Designing a minibinder against a bacterial PadR domain

The starting design is a 71-residue helical minibinder that lies across its target, a bacterial protein with a PadR transcription regulator N-terminal domain.

Target sequence: MNIEDWKSQLKRGTLEFCILLLIQSEPSYGYGIISKLEQYPIVAAKENTIYPLLRRLLKEGYIDANWREGTEGLPPRKYYSLTEKGLEYISAMSKEWTNLVCSIEALKGGASWTKD

Starting design: SSAPTAGMSPSMRRYFLAALARVRELRRRGELEEGELNEEAKREFADFSQEEVDEVVAIRLMDELYERLAQ

Backbone model:
Amino acid sequence: MNIEDWKSQLKRGTLEFCILLLIQSEPSYGYGIISKLEQYPIVAAKENTIYPLLRRLLKEGYIDANWREGTEGLPPRKYYSLTEKGLEYISAMSKEWTNLVCSIEALKGGASWTKD
Amino acid sequence: SSAPTAGMSPSMRRYFLAALARVRELRRRGELEEGELNEEAKREFADFSQEEVDEVVAIRLMDELYERLAQ
Repeated sequence: MNIEDWKSQLKRGTLEFCILLLIQSEPSYGYGIISKLEQYPIVAAKENTIYPLLRRLLKEGYIDANWREGTEGLPPRKYYSLTEKGLEYISAMSKEWTNLVCSIEALKGGASWTKD
Repeated sequence: SSAPTAGMSPSMRRYFLAALARVRELRRRGELEEGELNEEAKREFADFSQEEVDEVVAIRLMDELYERLAQ
């Protein structure tokens, strides 16, 4: 395994969490999510990844969708927002992420829970 | 919602149904760009019906068109 494979595995394990965090901050449509993720290269993802993942999150009940009209001549866009189930899931993922980070820092530095 | 057109005005519905018809035509002609899907996309599609896949692609194409027209 090389570092690029490692980065890909990190992205695969965190992308759903990042998408939900973006939607939590404001309702978003598919291309808007792609554009915002470009600021975070390690979790940046293409249309062929993002749109199916949004459909799965919708199907599983973590997000809702509402259609918004485009201006004259423009197509409508599907905007996503969190459900209560989605908010609970973000809370759980955030807690486990903190646990993971703390564990890794302890292994790197040898002590994460002691105050000196 | 359970229906793909739920919450759409008549004009929104027309746009979505036109996009969906285009996707289905491209699929029928063998011209839909699915052969270049990465491994992640293939896994996400594994549990989807053909109708769900077509809806996902239609929404993506509408957003792409929006972005091109809006600049």

The binder's fourth helix runs along target Y51, R55, Y29 and Y31 and ends beside the target loop holding L74, P75 and P76. Its first helix meets that loop and target W67, while its third helix and the following loop cover target P52 and R56.

All structures here are computed, and every binding outcome is judged from those models, not measured. Each trial makes substitutions in the parent, the best binder so far, and is compared with it.

Q: Trial 1 makes Y15→W/G35→I. How does it fare?

A: The pair is predicted to improve binding. In the first helix, Y15 rests against target P75 and P76, and the larger tryptophan also reaches target L74, plausibly covering more of this nonpolar loop. In the second helix, I35 grazes target N48, where glycine made no lasting contact. Credit cannot be divided between them, and both are carried forward.

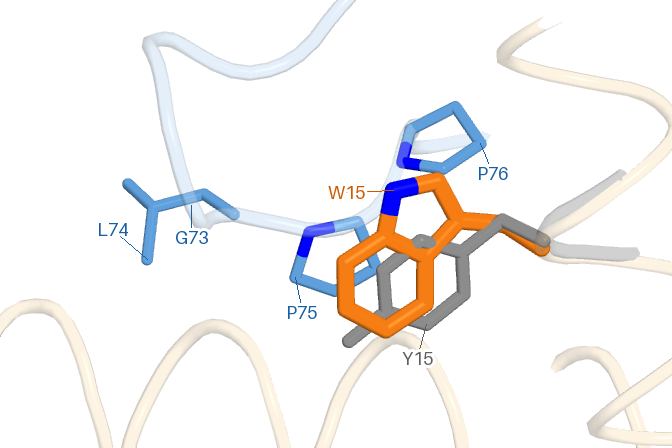
Y15→W beside target L74, P75 and P76, with the old side chain gray, the new one orange and target residues blue. Throughout, dashed lines are the polar contacts of just the one model drawn; the text counts only contacts that most of the models share.

Q: What does E40→D/R60→M do in trial 2?

A: It is predicted to be neutral, so the parent stays. In the third helix, the shorter D40 gives up a salt bridge to target K11 and a hydrogen bond to target T49. In the fourth, M60 loses arginine's hydrogen bond to target N48 but still lies against target E47 and Y51. These polar links appear dispensable here.

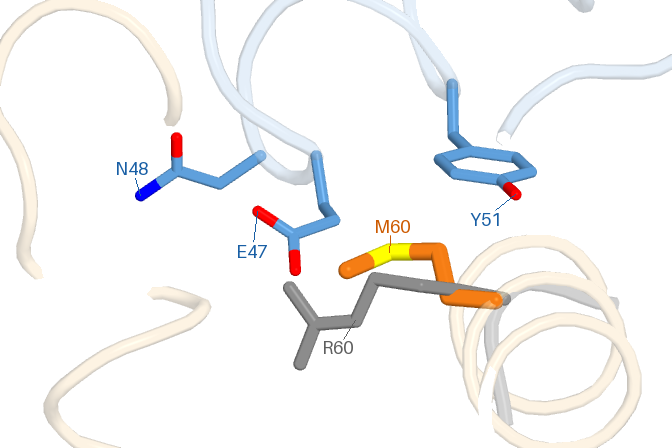
R60→M with target E47, N48 and Y51.

Q: Trial 3 tries R60→K/Y66→D. What follows?

A: This variant is predicted to bind more weakly and is dropped. K60 keeps arginine's contacts. Near the end of the fourth helix, Y66 lies against target L74, P75 and R77 and hydrogen-bonds to that arginine. Aspartate forms a salt bridge there but no longer reaches target L74, so a charge pair may be poor compensation for the ring.

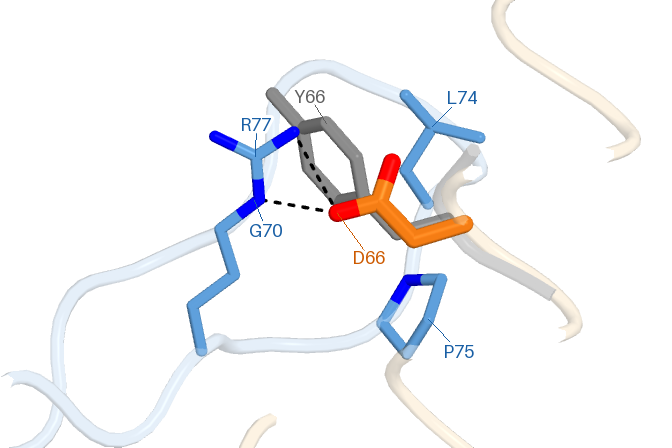
Y66→D with target L74, P75 and R77.

Q: How does S9→T/L37→S compare in trial 4?

A: It is predicted to bind more tightly and becomes the parent. Just before the first helix, T9 preserves serine's hydrogen bond to target E69. Neither residue at binder position 37 holds a contact with the target. Binder D63 gains a hydrogen bond to the backbone of target Y31, but the substituted residues' own contacts do not explain the gain.

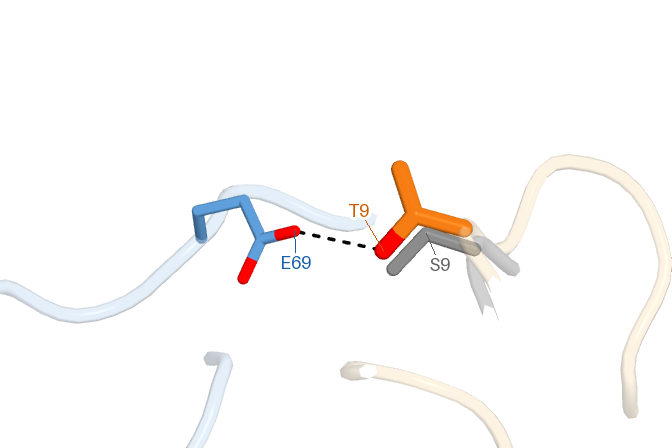
S9→T beside target E69.

Q: In trial 5, what comes of S11→A/E64→P?

A: The pair is predicted to impair binding and is set aside. Binder position 11 only brushes target E69 either way. P64 removes a negative charge close to target E47 and just reaches target Y31. However, proline lacks the backbone NH that a helix needs, so it may strain the fourth helix.

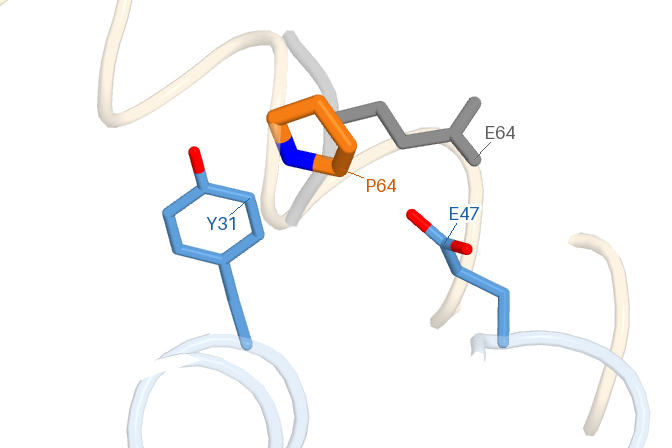
E64→P near target Y31 and E47.

Q: What is the effect of F45→Y/V53→T in trial 6?

A: Predicted binding is about the same, and the parent stands. Y45, in the third helix, leans on target P52 as phenylalanine does, and binder position 53 stays clear of the target. The added hydroxyls find no partner across the interface.

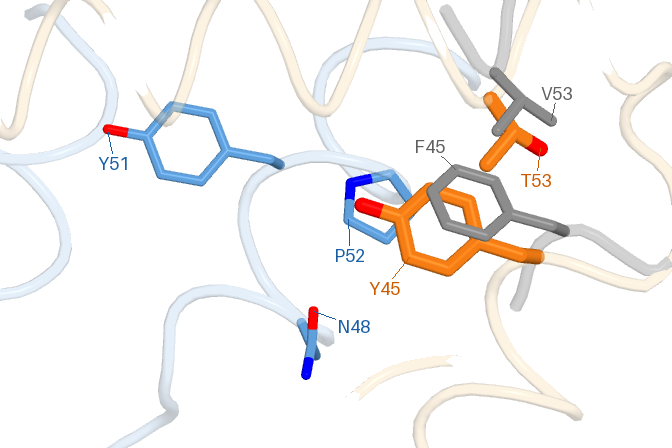
F45→Y/V53→T with target N48, Y51 and P52.

Q: Trial 7 introduces I35→N/E67→D. What happens?

A: The combination is predicted to be deleterious and is not kept. Either residue at binder position 35 skims target N48. E67, in the fourth helix, hydrogen-bonds to target Y29 and rests on target Y31, whereas the shorter aspartate hardly reaches them. Binder D63 also loses its contact with target Y29 and its bond to the backbone of target Y31, suggesting that reach matters at this patch.

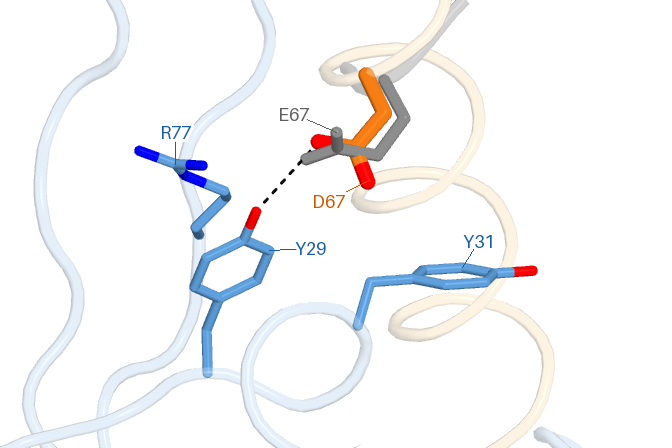
E67→D with target Y29, Y31 and R77.

Q: Where does W15→Y/R60→F leave the design in trial 8?

A: Weaker binding is predicted, so the parent remains. Returning to Y15 gives up target L74. F60 adds contact with target Y31 but cannot hydrogen-bond to target N48. The result fits a benefit from tryptophan, although the rigid ring at position 60 could also be responsible.

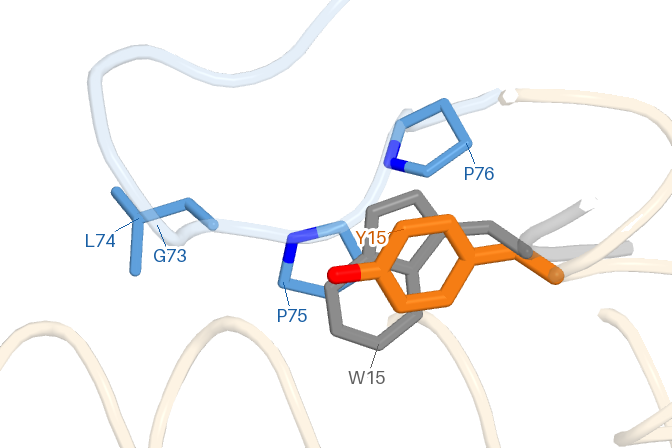
W15→Y beside target L74, P75 and P76.

Q: Trial 9 makes D47→H/E64→Q. How does it compare?

A: The change is predicted to be neutral and is not adopted. In the loop after the third helix, H47 loses aspartate's salt bridge to target R56 and only grazes target K59. Q64 removes the like charge near target E47. Either both effects are small or they offset each other.

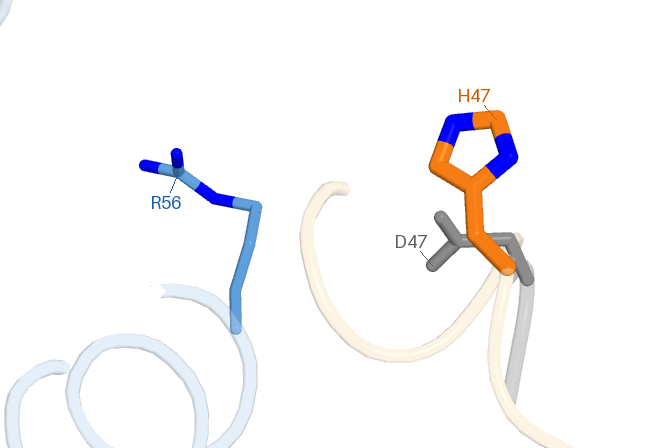
D47→H beside target R56.

Q: What does E52→P/L69→K bring in trial 10?

A: It is predicted to impair binding severely and is discarded. E52, early in the fourth helix, forms salt bridges with target R55 and K59. Proline loses both, and binder E44 also slips off target P52. K69 still touches target L74, as leucine does, but brings a charge to a nonpolar contact. Lost charge pairing and a disturbed helix are likely causes, though lysine may contribute.

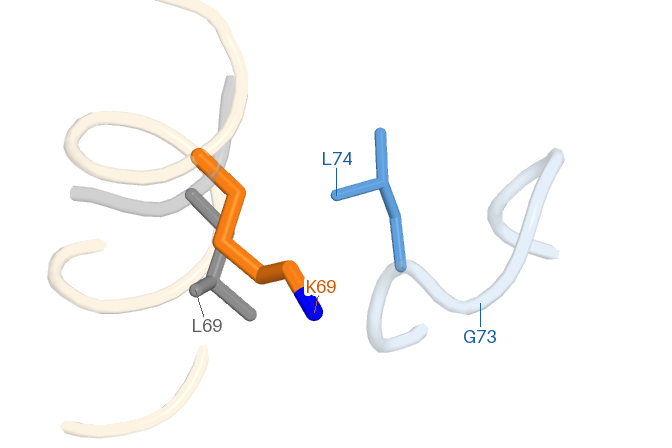
L69→K near target G73 and L74.

Q: How does trial 11, E34→D/E40→Q, turn out?

A: Binding is predicted to be essentially unchanged, and the parent is retained. Binder position 34, in the second helix, keeps its backbone hydrogen bond to target N48. Q40 no longer rests against that asparagine but still hydrogen-bonds to target T49, which an amide can do without a charge.

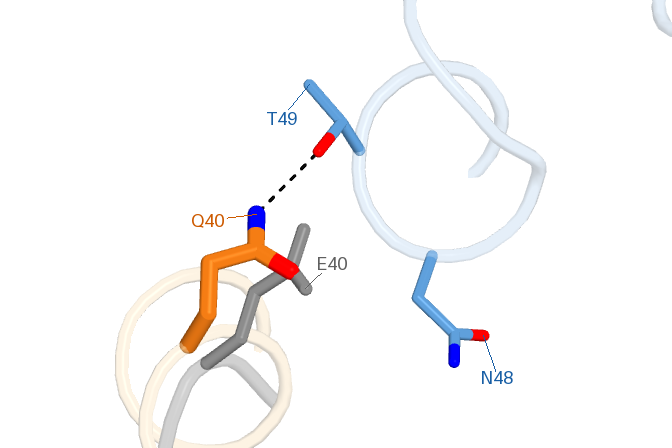
E40→Q with target N48 and T49.

Q: Trial 12 tests D63→Y/E67→S. What is the outcome?

A: The variant is predicted to bind far more weakly and is dropped. In the parent, D63 sits against target Y29 and hydrogen-bonds to target Y51 and the backbone of target Y31, while E67 engages target Y29 and Y31. The variant cannot be placed reliably on the target, so its contacts are unknown. Tyrosine may be too bulky for this site, and serine too short.

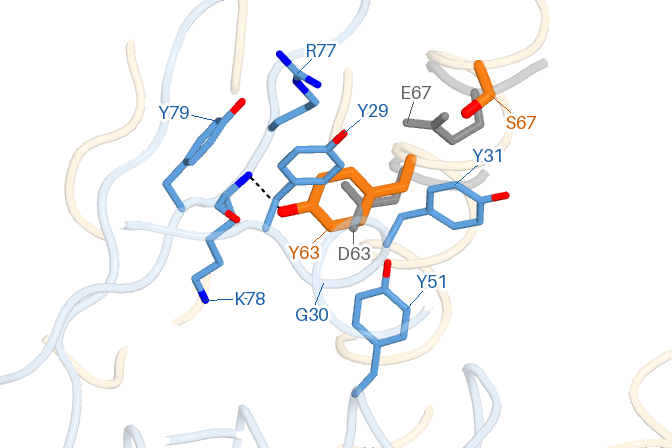
D63→Y/E67→S with target Y29, G30, Y31 and Y51.

Q: What results from N38→Y/A70→K in trial 13?

A: Together they are predicted to be deleterious, and neither is kept. Both lie in binder loops at the interface edge. Y38 loses asparagine's faint touch on target N48, and K70, like alanine, just brushes target L74. Binder E34 and R60 lose their hydrogen bonds to target N48, and D63 its bond to the backbone of target Y31, so the effect may be indirect.

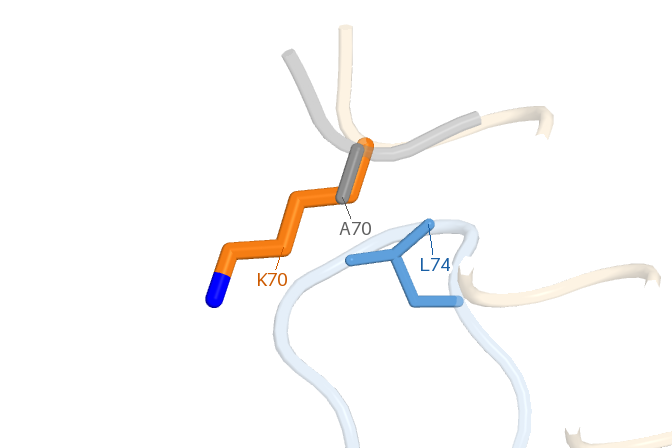
A70→K near target L74.

Q: Trial 14 combines F16→W/F45→Y. How does it do?

A: It is predicted to be neutral, leaving the parent in place. W16, in the first helix, meets target W67 as phenylalanine does, and Y45 again covers target P52. Both positions seem to accept another aromatic ring without profiting from it.

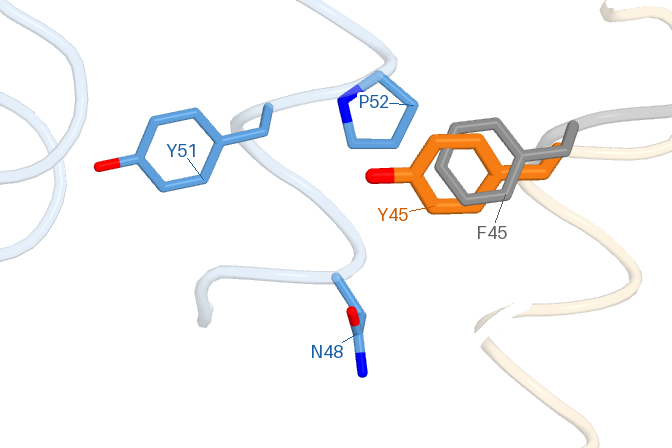
F45→Y with target N48, Y51 and P52.

Q: In trial 15, what does F48→E/R60→H do?

A: The pair is predicted to impair binding and is not carried forward. F48, in the loop before the fourth helix, lies across target P52, R55 and R56. Glutamate trades that coverage for salt bridges to target R55 and K59, while binder E55 and E52 each lose a bridge to those residues. The acids may simply be competing. H60 also loses the hydrogen bond to target N48, so the cause is not isolated.

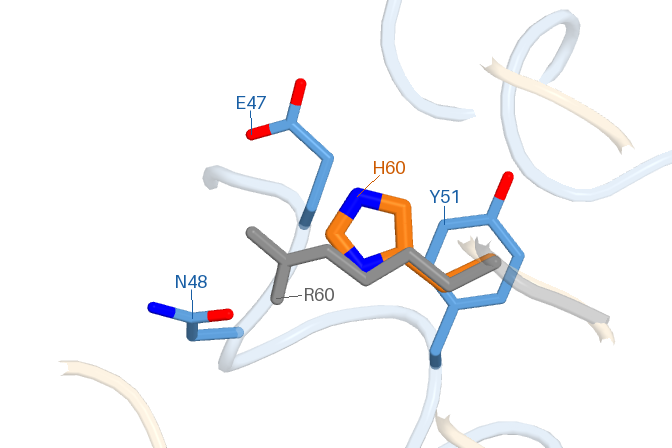
R60→H with target E47, N48 and Y51.

Q: What follows from E34→H/E64→F in trial 16?

A: Little change in binding is predicted, and the parent stays. H34 keeps the backbone hydrogen bond to target N48, which needs no particular side chain. F64 makes no lasting target contact. As with glutamine, removing this charge near target E47 brings no evident gain.

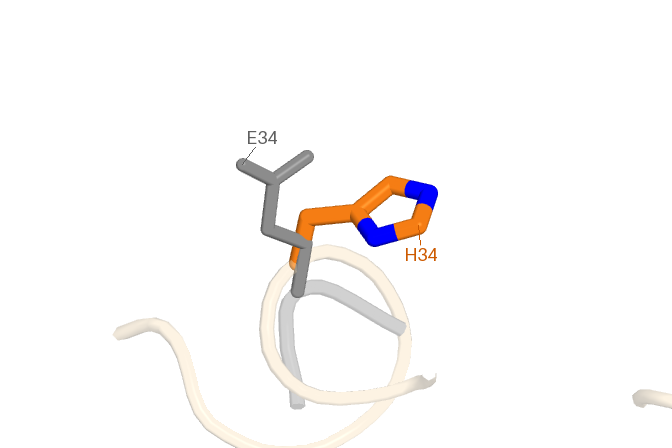
E34→H, with no target residue close enough to be drawn.

Q: Trial 17 makes V56→A/I59→D. What is the effect?

A: This design is predicted to bind more weakly and is set aside. Both positions lie on the fourth helix's binding face. A56 keeps valine's contact with target R55 but loses target Y51 and P52. D59 gains salt bridges to target R55 and K78 but loses isoleucine's contact with target W67. Nonpolar bulk seems more valuable here than added charge pairs.

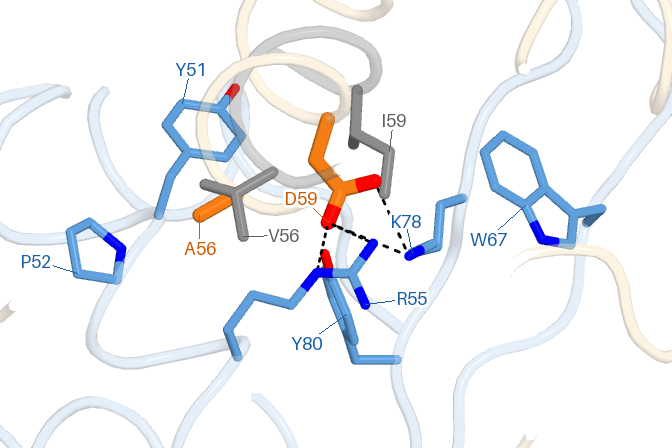
V56→A/I59→D with target Y51, P52, R55, W67 and K78.

Q: How does M12→A/R60→F fare in trial 18?

A: Predicted binding weakens, and the parent is kept. M12, in the first helix, spans target W67, R68, E69 and P76, whereas alanine reaches only the tryptophan and proline. F60 again lacks the hydrogen bond to target N48. Methionine's reach probably helps, but phenylalanine at position 60 may share the blame, as in trial 8.

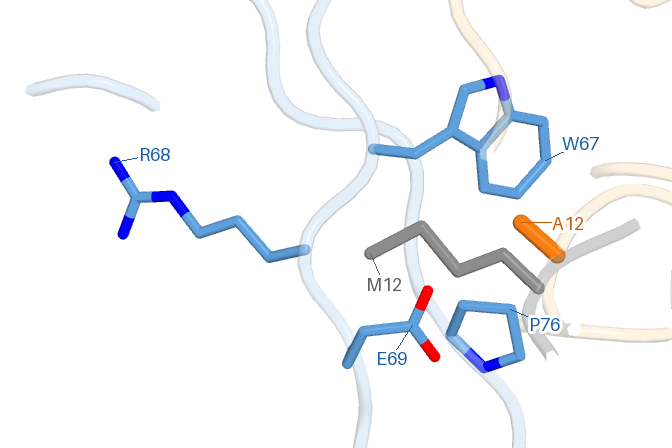
M12→A with target W67, R68, E69 and P76.

Q: Trial 19 tries E64→N/Y66→V. What happens?

A: It is predicted to be deleterious and is not adopted. N64 only skims target Y31 and E47. V66 still touches target P75 and R77 but loses target L74 and the hydrogen bond to the arginine. Since position 64 tolerates glutamine and phenylalanine, and Y66→D also accompanies weaker predicted binding, losing tyrosine is the likelier cause.

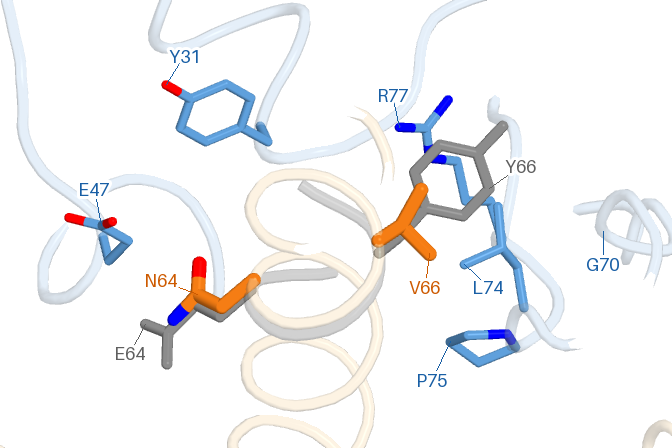
E64→N/Y66→V with target Y31, E47, L74, P75 and R77.

The best design overall comes from trial 4. It carries S9→T/Y15→W/G35→I/L37→S and is predicted to bind far more tightly than the starting design, with a confidently modelled interface.

Final design: SSAPTAGMTPSMRRWFLAALARVRELRRRGELEEIESNEEAKREFADFSQEEVDEVVAIRLMDELYERLAQ

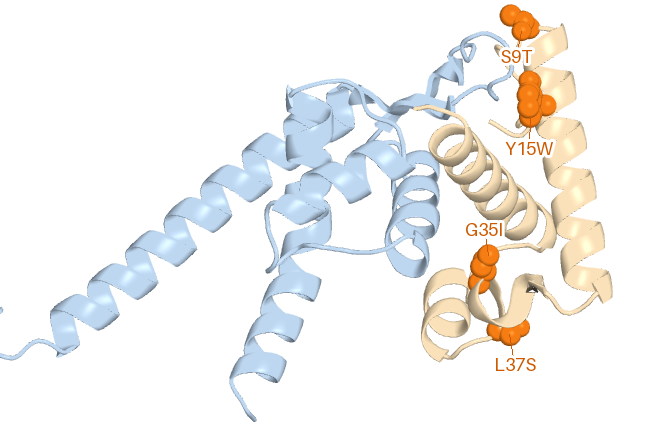
The final complex, with the target pale blue, the binder pale orange and side chains that differ from the start as orange spheres.

What this target wants is inferred from paired substitutions, so no single position's contribution is proven. The predictions favor large side chains around target W67 and the L74 to P76 loop: methionine at binder position 12, tryptophan at 15, an aromatic at 16 and tyrosine at 66. Over target Y51, P52 and R55, they favor the binder's aromatic residues at 45 and 48 and its branched nonpolar V56 and I59.

Around this nonpolar contact, the predictions favor well-placed acids: binder E52 facing target R55 and K59, and compact D63 with longer E67 at the cluster of target tyrosines. Binder position 60 accepts flexible arginine or methionine, while every variant with a ring there is predicted to bind more weakly. Binder positions 34, 40, 47 and 64 allow some variety.

The predictions argue against proline in the fourth helix, bulk at position 63, shortening the side chains that reach the target's rings and prolines, and trading nonpolar coverage for extra salt bridges.